Redesigning a nanobody against a putative pterin-4-alpha-carbinolamine dehydratase

Our target was a putative pterin-4-alpha-carbinolamine dehydratase: MSELAQERCVACRKSAPRVTSGDVAELKPQIPDWMLYEVGGIPRLERIFRFPDFKTALAFTVRVGDLAEAEEHHPMLVTEWGRVTVMWWTHAINGLHRNDFVMAAKTDQLAAEFAERSHDQMR

Our starting nanobody, numbered sequentially rather than by an antibody scheme, was this: EVQLVESGGGQVETGGSLRLSCQASGSISSIIAMAWFRQRPGKEREFVATISSEKGRTTYGSSVKGRFTISRDNAKSTVYLQMNSLKPEDTAVYYCYALTWVEDSWGQGTQVTVSS

Predicted structure:
């Protein structure tokens, strides 16, 4: 269980600085399955989660949405048959904040719990 | 591209110690952090410890903090994991990890078994 997954998100204003290269060196290794890349100069964290069908993918999407509401920090979600792409970045700063790494870690924890429940129901 | 080779795994009694090594080769100047992960039987891979290249800042997973120490020897391009006060739940395959700005690299893993 990641220490990041235990943190709470904090309010992030438009003036908040983006994570530094030193921050990334500390944080990214804690969420190694997430891709860090830029779209239009805006860095983001992305991970694809796979499921047996659309219904299960949609259920996971809703659970990530509930997590986002609870932490007041919201992702981009793309739900397709058998997969959900989750993307975190902080819209207010057009970039990455520690919150994004926290949410990525929480998403990983949620996916692991979701897979355990689904495994128990599959025969 | 970075290649990683782990060593030092093995079997040890509860309460014992082991030191893992991970030697990096290839584009090692591009490495900004190195880390250890482990995968316990039937569990997802989990974070253990990380050390940054620039200032050697370290961060630990909660289950190993105070018992495990990550360190490095820049002359040998090697990162170590000193594991003390080992418990049966520390039994896992331990993986070395290197982060660059381009991509991540993983070692093949080394087995650690802690007997009761």
């Amino acid at each position: 269980m990641s220490e990041l997954a235990q943190e709470r998100c904090v309010a992030c204003r438009k003036s908040a600085p983006r994570v530094t290269s030193g921050d990334v060196a500390e944080l990214k290794p804690q969420i190694p399955d997430w891709m860090l890349y830029e779209v239009g100069g805006i860095p983001r964290l992305e991970r694809i989660f796979r499921f047996p069908d659309f219904k299960t993918a949609l259920a996971f999407t809703v659970r990530v949405g509930d997590l986002a509401e609870a932490e007041e920090h919201h992702p981009m979600l793309v739900t397709e048959w058998g997969r959900v792409t989750v993307m975190w970045w902080t819209h207010a700063i057009n970039g990455l904040h520690r919150n994004d790494f926290v949410m990525a870690a929480k998403t990983d924890q949620l996916a692991a719990e979701f897979a355990e429940r689904s495994h128990d129901q599959m025969r | 591209e970075v290649q990683l080779v782990e060593s030092g795994g093995g079997q040890v009694e509860t309460g014992g110690s082991l030191r893992l090594s991970c030697q990096a080769s290839g584009s090692i100047s591009s490495i900004i952090a190195m880390a250890w992960f482990r995968q316990r039987p039937g569990k997802e891979r989990e974070f253990v410890a990380t050390i940054s290249s620039e200032k050697g800042r370290t961060t630990y997973g909660s289950s190993v903090k105070g018992r495990f120490t990550i360190s490095r020897d820049n002359a040998k391009s090697t990162v170590y994991l000193q594991m003390n006060s080992l418990k049966p739940e520390d039994t896992a395959v331990y993986y070395c990890y290197a982060l660059t700005w381009v991509e991540d690299s993983w070692g093949q893993g080394t087995q650690v078994t802690v007997s009761s």

Every structure and change in binding I describe was computed, not measured.

The first variant made three replacements in the binder: A to F at position 35, R to Y at 57, and Y to V at 97. A35 had grazed target P29, R57 had formed a salt bridge with target E26, and Y97 had rested against target P29 and P32. The predicted outcome for engagement was a loss, so the starting design remained the incumbent, our best so far. The variant could not be placed reliably on the target. Losing a charge pair, shrinking an aromatic residue or crowding position 35 could each have been responsible.

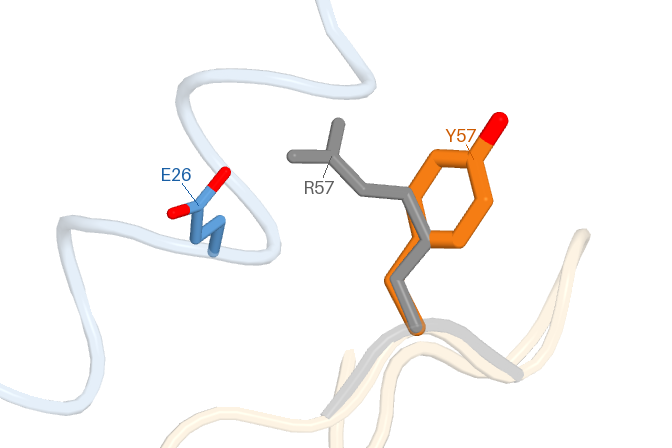
R to Y at position 57 beside target E26, with the variant laid onto the earlier pose, the old side chain gray, the new one orange and the target blue. Each close-up shows one of several predicted models, with close polar atoms joined by dashes; some don't hold up in repeat predictions, and the text doesn't count them.

Next came D to Q at position 104, in CDR3, where the aspartate had made a salt bridge with target K28. The prediction on the target was a probable improvement. Glutamine hydrogen-bonded to K28 and also reached target P32, lying against it and bonding to its backbone. Elsewhere, binder S62 gained a hydrogen bond to target E3. The longer amide, able to donate as well as accept, apparently more than repaid the lost charge. This became the incumbent.

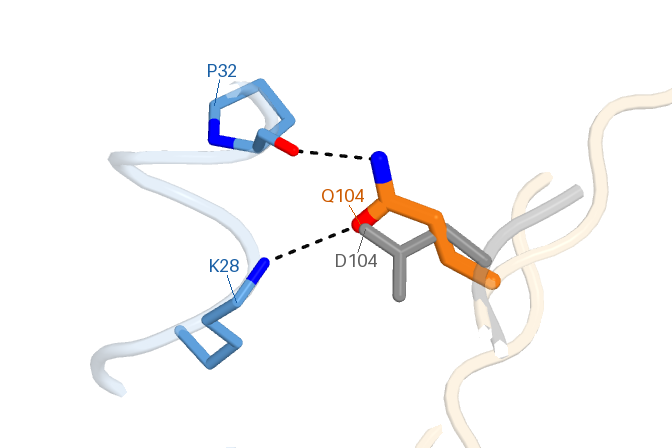
D to Q at position 104, with target K28 and P32.

Now consider E to R at position 54, in CDR2, where the glutamate had only brushed target S21. The modelled affinity trailed the incumbent's, and no dependable pose emerged. Reversing the charge may have mattered, but so faint a contact did not explain the loss.

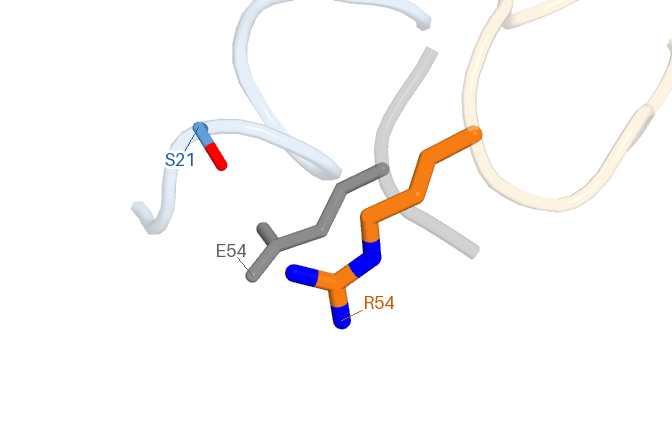
E to R at position 54, with target S21.

Another variant changed A to S at position 33, in CDR1, where the alanine had sat against target A25. Its computed effect was about neutral for binding. Serine kept that contact and hydrogen-bonded to the A25 backbone, while binder I32 met A25 and binder T59 bonded to target E26. However, binder T50 lost its own bond to A25, and binder F37 and F47 came off target P29. Gains and losses seemingly cancelled, and the incumbent stayed.

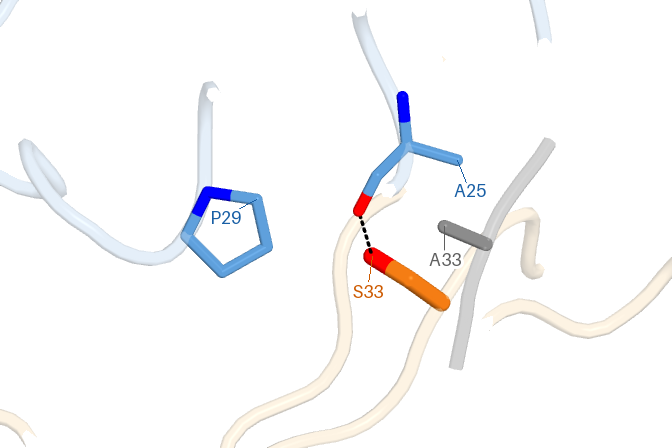
A to S at position 33, with target A25 and P29.

Also in CDR1 was I to V at position 28, a residue with no lasting target contact. Once it was introduced, the predicted interaction persisted essentially unaltered. Valine stayed clear of the target too, which probably explains why the trim mattered so little. It was not kept.

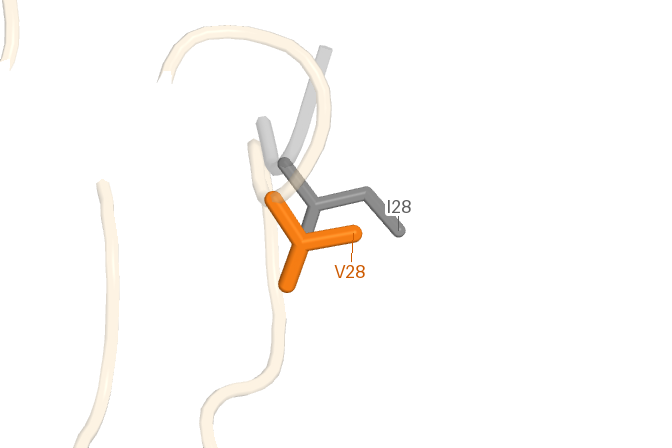
I to V at position 28, with no target residue near enough to draw.

The next variant combined S to H at position 52, Y to S at 97, and W to R at 101. S52, in CDR2, had skimmed target A25. In CDR3, Y97 had leaned on target P29, and W101 had covered target S21, V24 and L36. The expected outcome for engagement was a large loss, with no trustworthy placement. Swapping two aromatic side chains for polar ones plausibly stripped away nonpolar packing, although the histidine may have contributed.

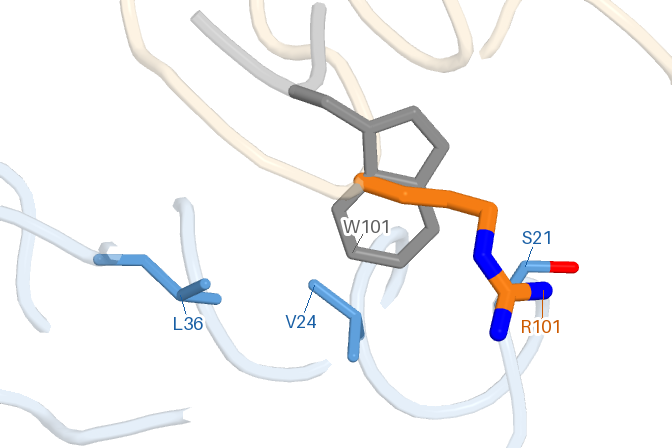
W to R at position 101, with target S21, V24 and L36.

Then came I to P at position 32, S to A at 52, and W to I at 101. I32, in CDR1, had lightly touched target V24 and A25, S52 had just reached A25, and W101 had spanned target S21, V24 and L36. The computed verdict on the target was a probable impairment, and a severe one. The pose was uncertain. Isoleucine, though hydrophobic, may have lacked tryptophan's reach, and proline may have bent the loop, but I cannot separate the three replacements.

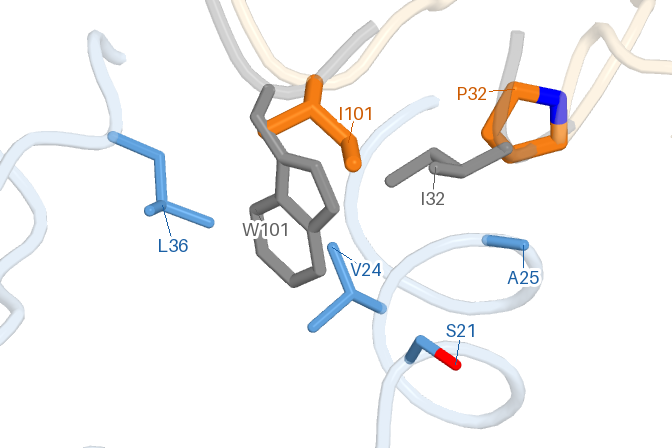
W to I at position 101 and I to P at 32, with target S21, V24, A25 and L36.

I to P at position 32 also appeared with Y to G at 97 and L to M at 99. I32 had lain at the edge of target V24 and A25, Y97 against target P29, and L99, in CDR3, against target K28 and P29. The predicted affinity fell far behind the incumbent's, and no convincing complex formed. Glycine removed a ring well suited to lying on proline, which is one likely cause, though either companion could have shared the blame.

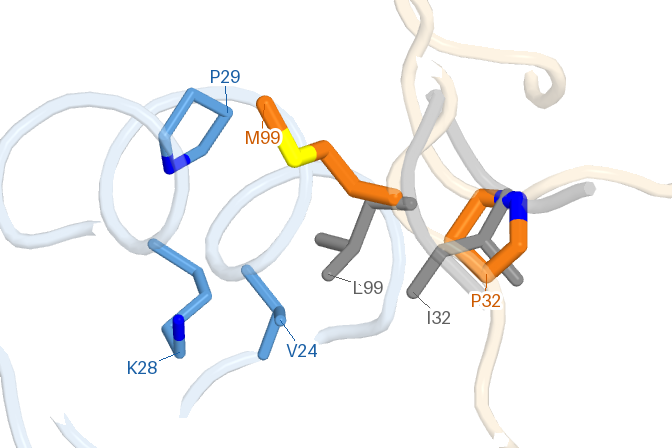
L to M at position 99 and I to P at 32, with target V24, K28 and P29, the variant laid onto the earlier pose.

Back in CDR2, T to Q at position 58 altered a residue that made no consistent contact. The modelled effect was roughly neutral for binding. The longer glutamine found no partner either, so presumably little was at stake. The incumbent still carried only Q104.

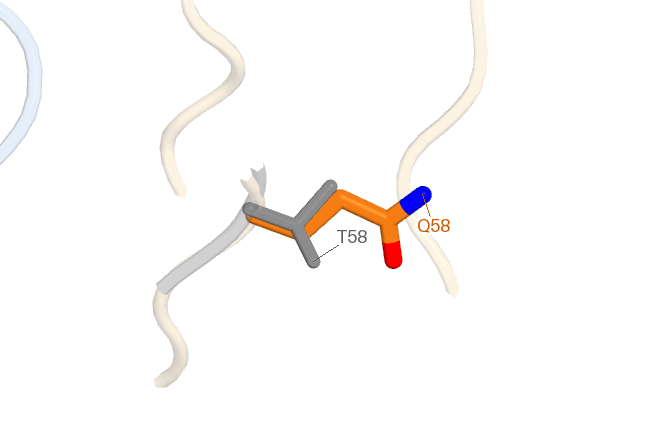
T to Q at position 58, with no target residue near enough to draw.

The following variant joined A to S at position 33, T to V at 50, and K to E at 55. A33 had rested on target A25. In CDR2, T50 had hydrogen-bonded to the A25 backbone and lain against target E26 and P29, while K55 had no regular partner. Once these were introduced, the predicted interaction strengthened greatly, making this the incumbent.

S33 now bonded to the A25 backbone, V50 kept the contacts with E26 and P29, and E55 grazed target G22. Binder I32 and T59 engaged target A25 and E26 respectively, while binder F37 and F47 left P29 and binder W101 left target L36. Remember that S33 alone had changed little. Perhaps serine took over the hydrogen bond, leaving position 50 better served by a nonpolar side chain, but the charge reversal at 55 may also have helped.

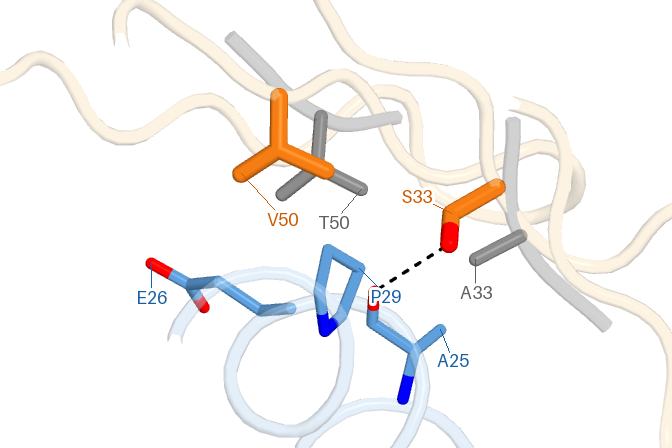
T to V at position 50 and A to S at 33, with target A25, E26 and P29.

From there came S to I at position 33, replacing the serine that touched target A25 and bonded to its backbone. The computed outcome for engagement was a loss. Isoleucine contacted target V24, A25 and K28, but could not make the hydrogen bond, and the pose shifted. Among other rearrangements, binder T59 lost its bond to target E26, and binder F47 moved from target Q30 to P29. This spot apparently suited a small side chain.

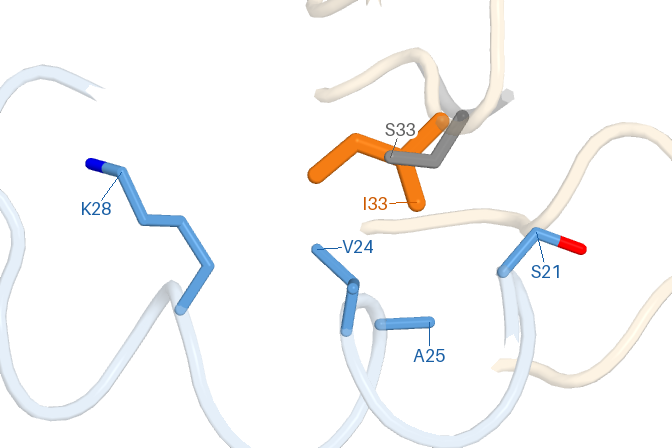
S to I at position 33, with target S21, V24, A25 and K28, the old binder laid onto the new pose.

Next was W to L at position 101, where the tryptophan had lain across target S21 and V24. On the target, the prediction was a probable impairment. Leucine held no stable contact. This variant isolated the position, and it suggested that hydrophobicity was insufficient without the breadth of the indole ring.

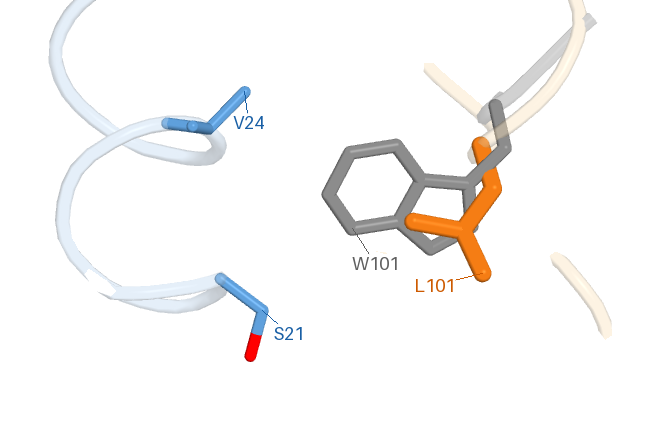
W to L at position 101, with target S21 and V24.

Take S to T at position 52, where the serine had made only glancing contact with target A25. The expected affinity exceeded the incumbent's. Threonine settled against target A25 and E26, its extra methyl probably filling a small gap along the helix while the hydroxyl was retained. This variant became the incumbent.

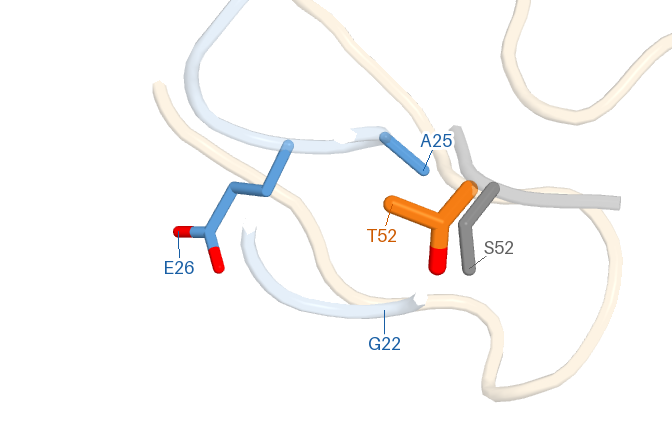
S to T at position 52, with target G22, A25 and E26.

Another variant made I to V at position 28, V to T at 50, and E to K at 55. V50 had pressed on target P29, and neither I28 nor E55 had a persistent contact. The predicted effect was unfavorable for binding. T50 merely brushed target E26 and P29, and V28 and K55 stayed clear. Binder Y97 gained target P32, while binder S62 came off target E3. Since V28 alone had been neutral earlier, I suspect looser packing at 50, the positive charge at 55, or both.

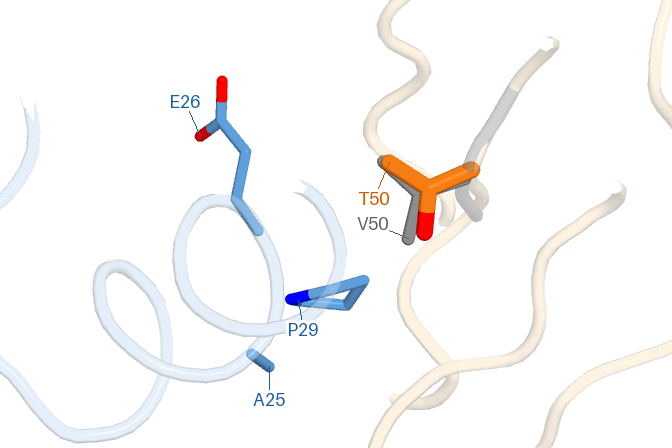
V to T at position 50, with target A25, E26 and P29.

Then we had I to P at position 32, T to S at 58, and T to S at 59. I32 had rested on target A25, T58 had skimmed target E26, and T59, also in CDR2, had hydrogen-bonded to E26. Once these were introduced, the modelled interaction weakened. Both serines preserved the E26 contacts, and binder S62 gained a backbone hydrogen bond with target M1, but the new proline scarcely reached A25. That made proline the likeliest cause, though it was never tested alone.

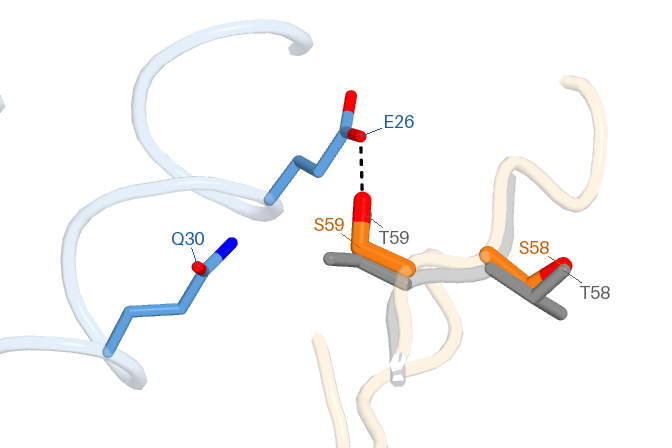
T to S at positions 59 and 58, with target E26 and Q30.

A further variant combined E to K at position 55, R to K at 57, and T to Q at 58. E55 had stood clear, T58 had grazed target E26, and R57 had lain on target G22 while forming salt bridges with target D23 and E26. The computed affinity trailed the incumbent's. K57 kept the E26 bridge but lost G22 and D23, and neither K55 nor Q58 engaged the target. Binder S62 and W101 also lost their packing on target E3 and V24 respectively. Arginine's broad charged group probably spanned the acidic pair better than lysine could, although K55 may have cost something too.

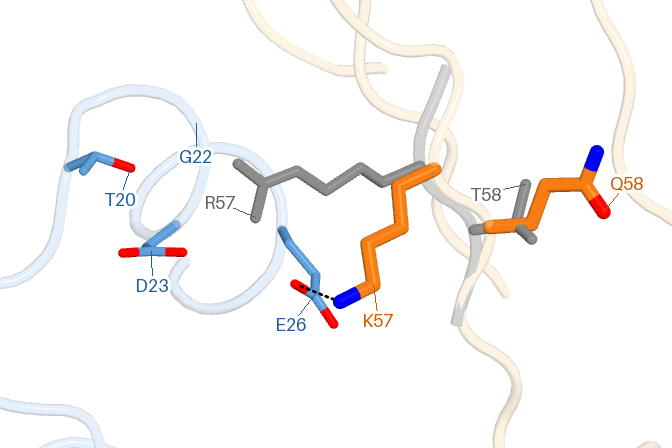
R to K at position 57 and T to Q at 58, with target T20, G22, D23 and E26.

The best design overall, predicted to bind far better than the start, carried S33, V50, T52, E55 and Q104: EVQLVESGGGQVETGGSLRLSCQASGSISSIISMAWFRQRPGKEREFVAVITSEEGRTTYGSSVKGRFTISRDNAKSTVYLQMNSLKPEDTAVYYCYALTWVEQSWGQGTQVTVSS

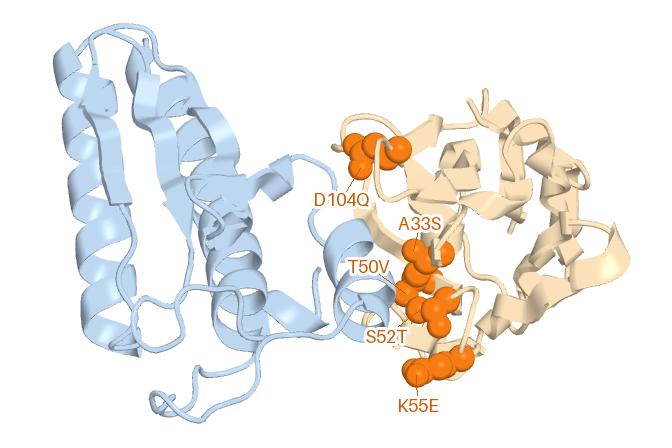
The whole final complex, with the target pale blue, the binder pale orange and the side chains that differ from the start as orange spheres.

So what did this target want? In a confidently modelled interface, the predictions favored covering its helix from S21 to Q30 and the loop residue P32 with nonpolar side chains. Binder W101 supplied a broad ring over target S21 and V24, and binder I32 met target A25. Binder V50, Y97 and L99 gathered around target P29, while the framework's F47 covered target Q30, and its F37 and W106 covered target P32.

Among the binder's polar residues, they favored a small donor at 33 for the target's A25 backbone, in company with V50 and E55, along with threonine at 52 and glutamine at 104. They also favored keeping arginine at 57 facing target D23 and E26, with a hydroxyl at 59 bonding to E26. They disfavored bulk at binder position 33, a smaller side chain at 101 and arginine at 54. Proline at 32, lysine at 55 and loss of the ring at 97 also looked worth avoiding, though that evidence came only from combined replacements.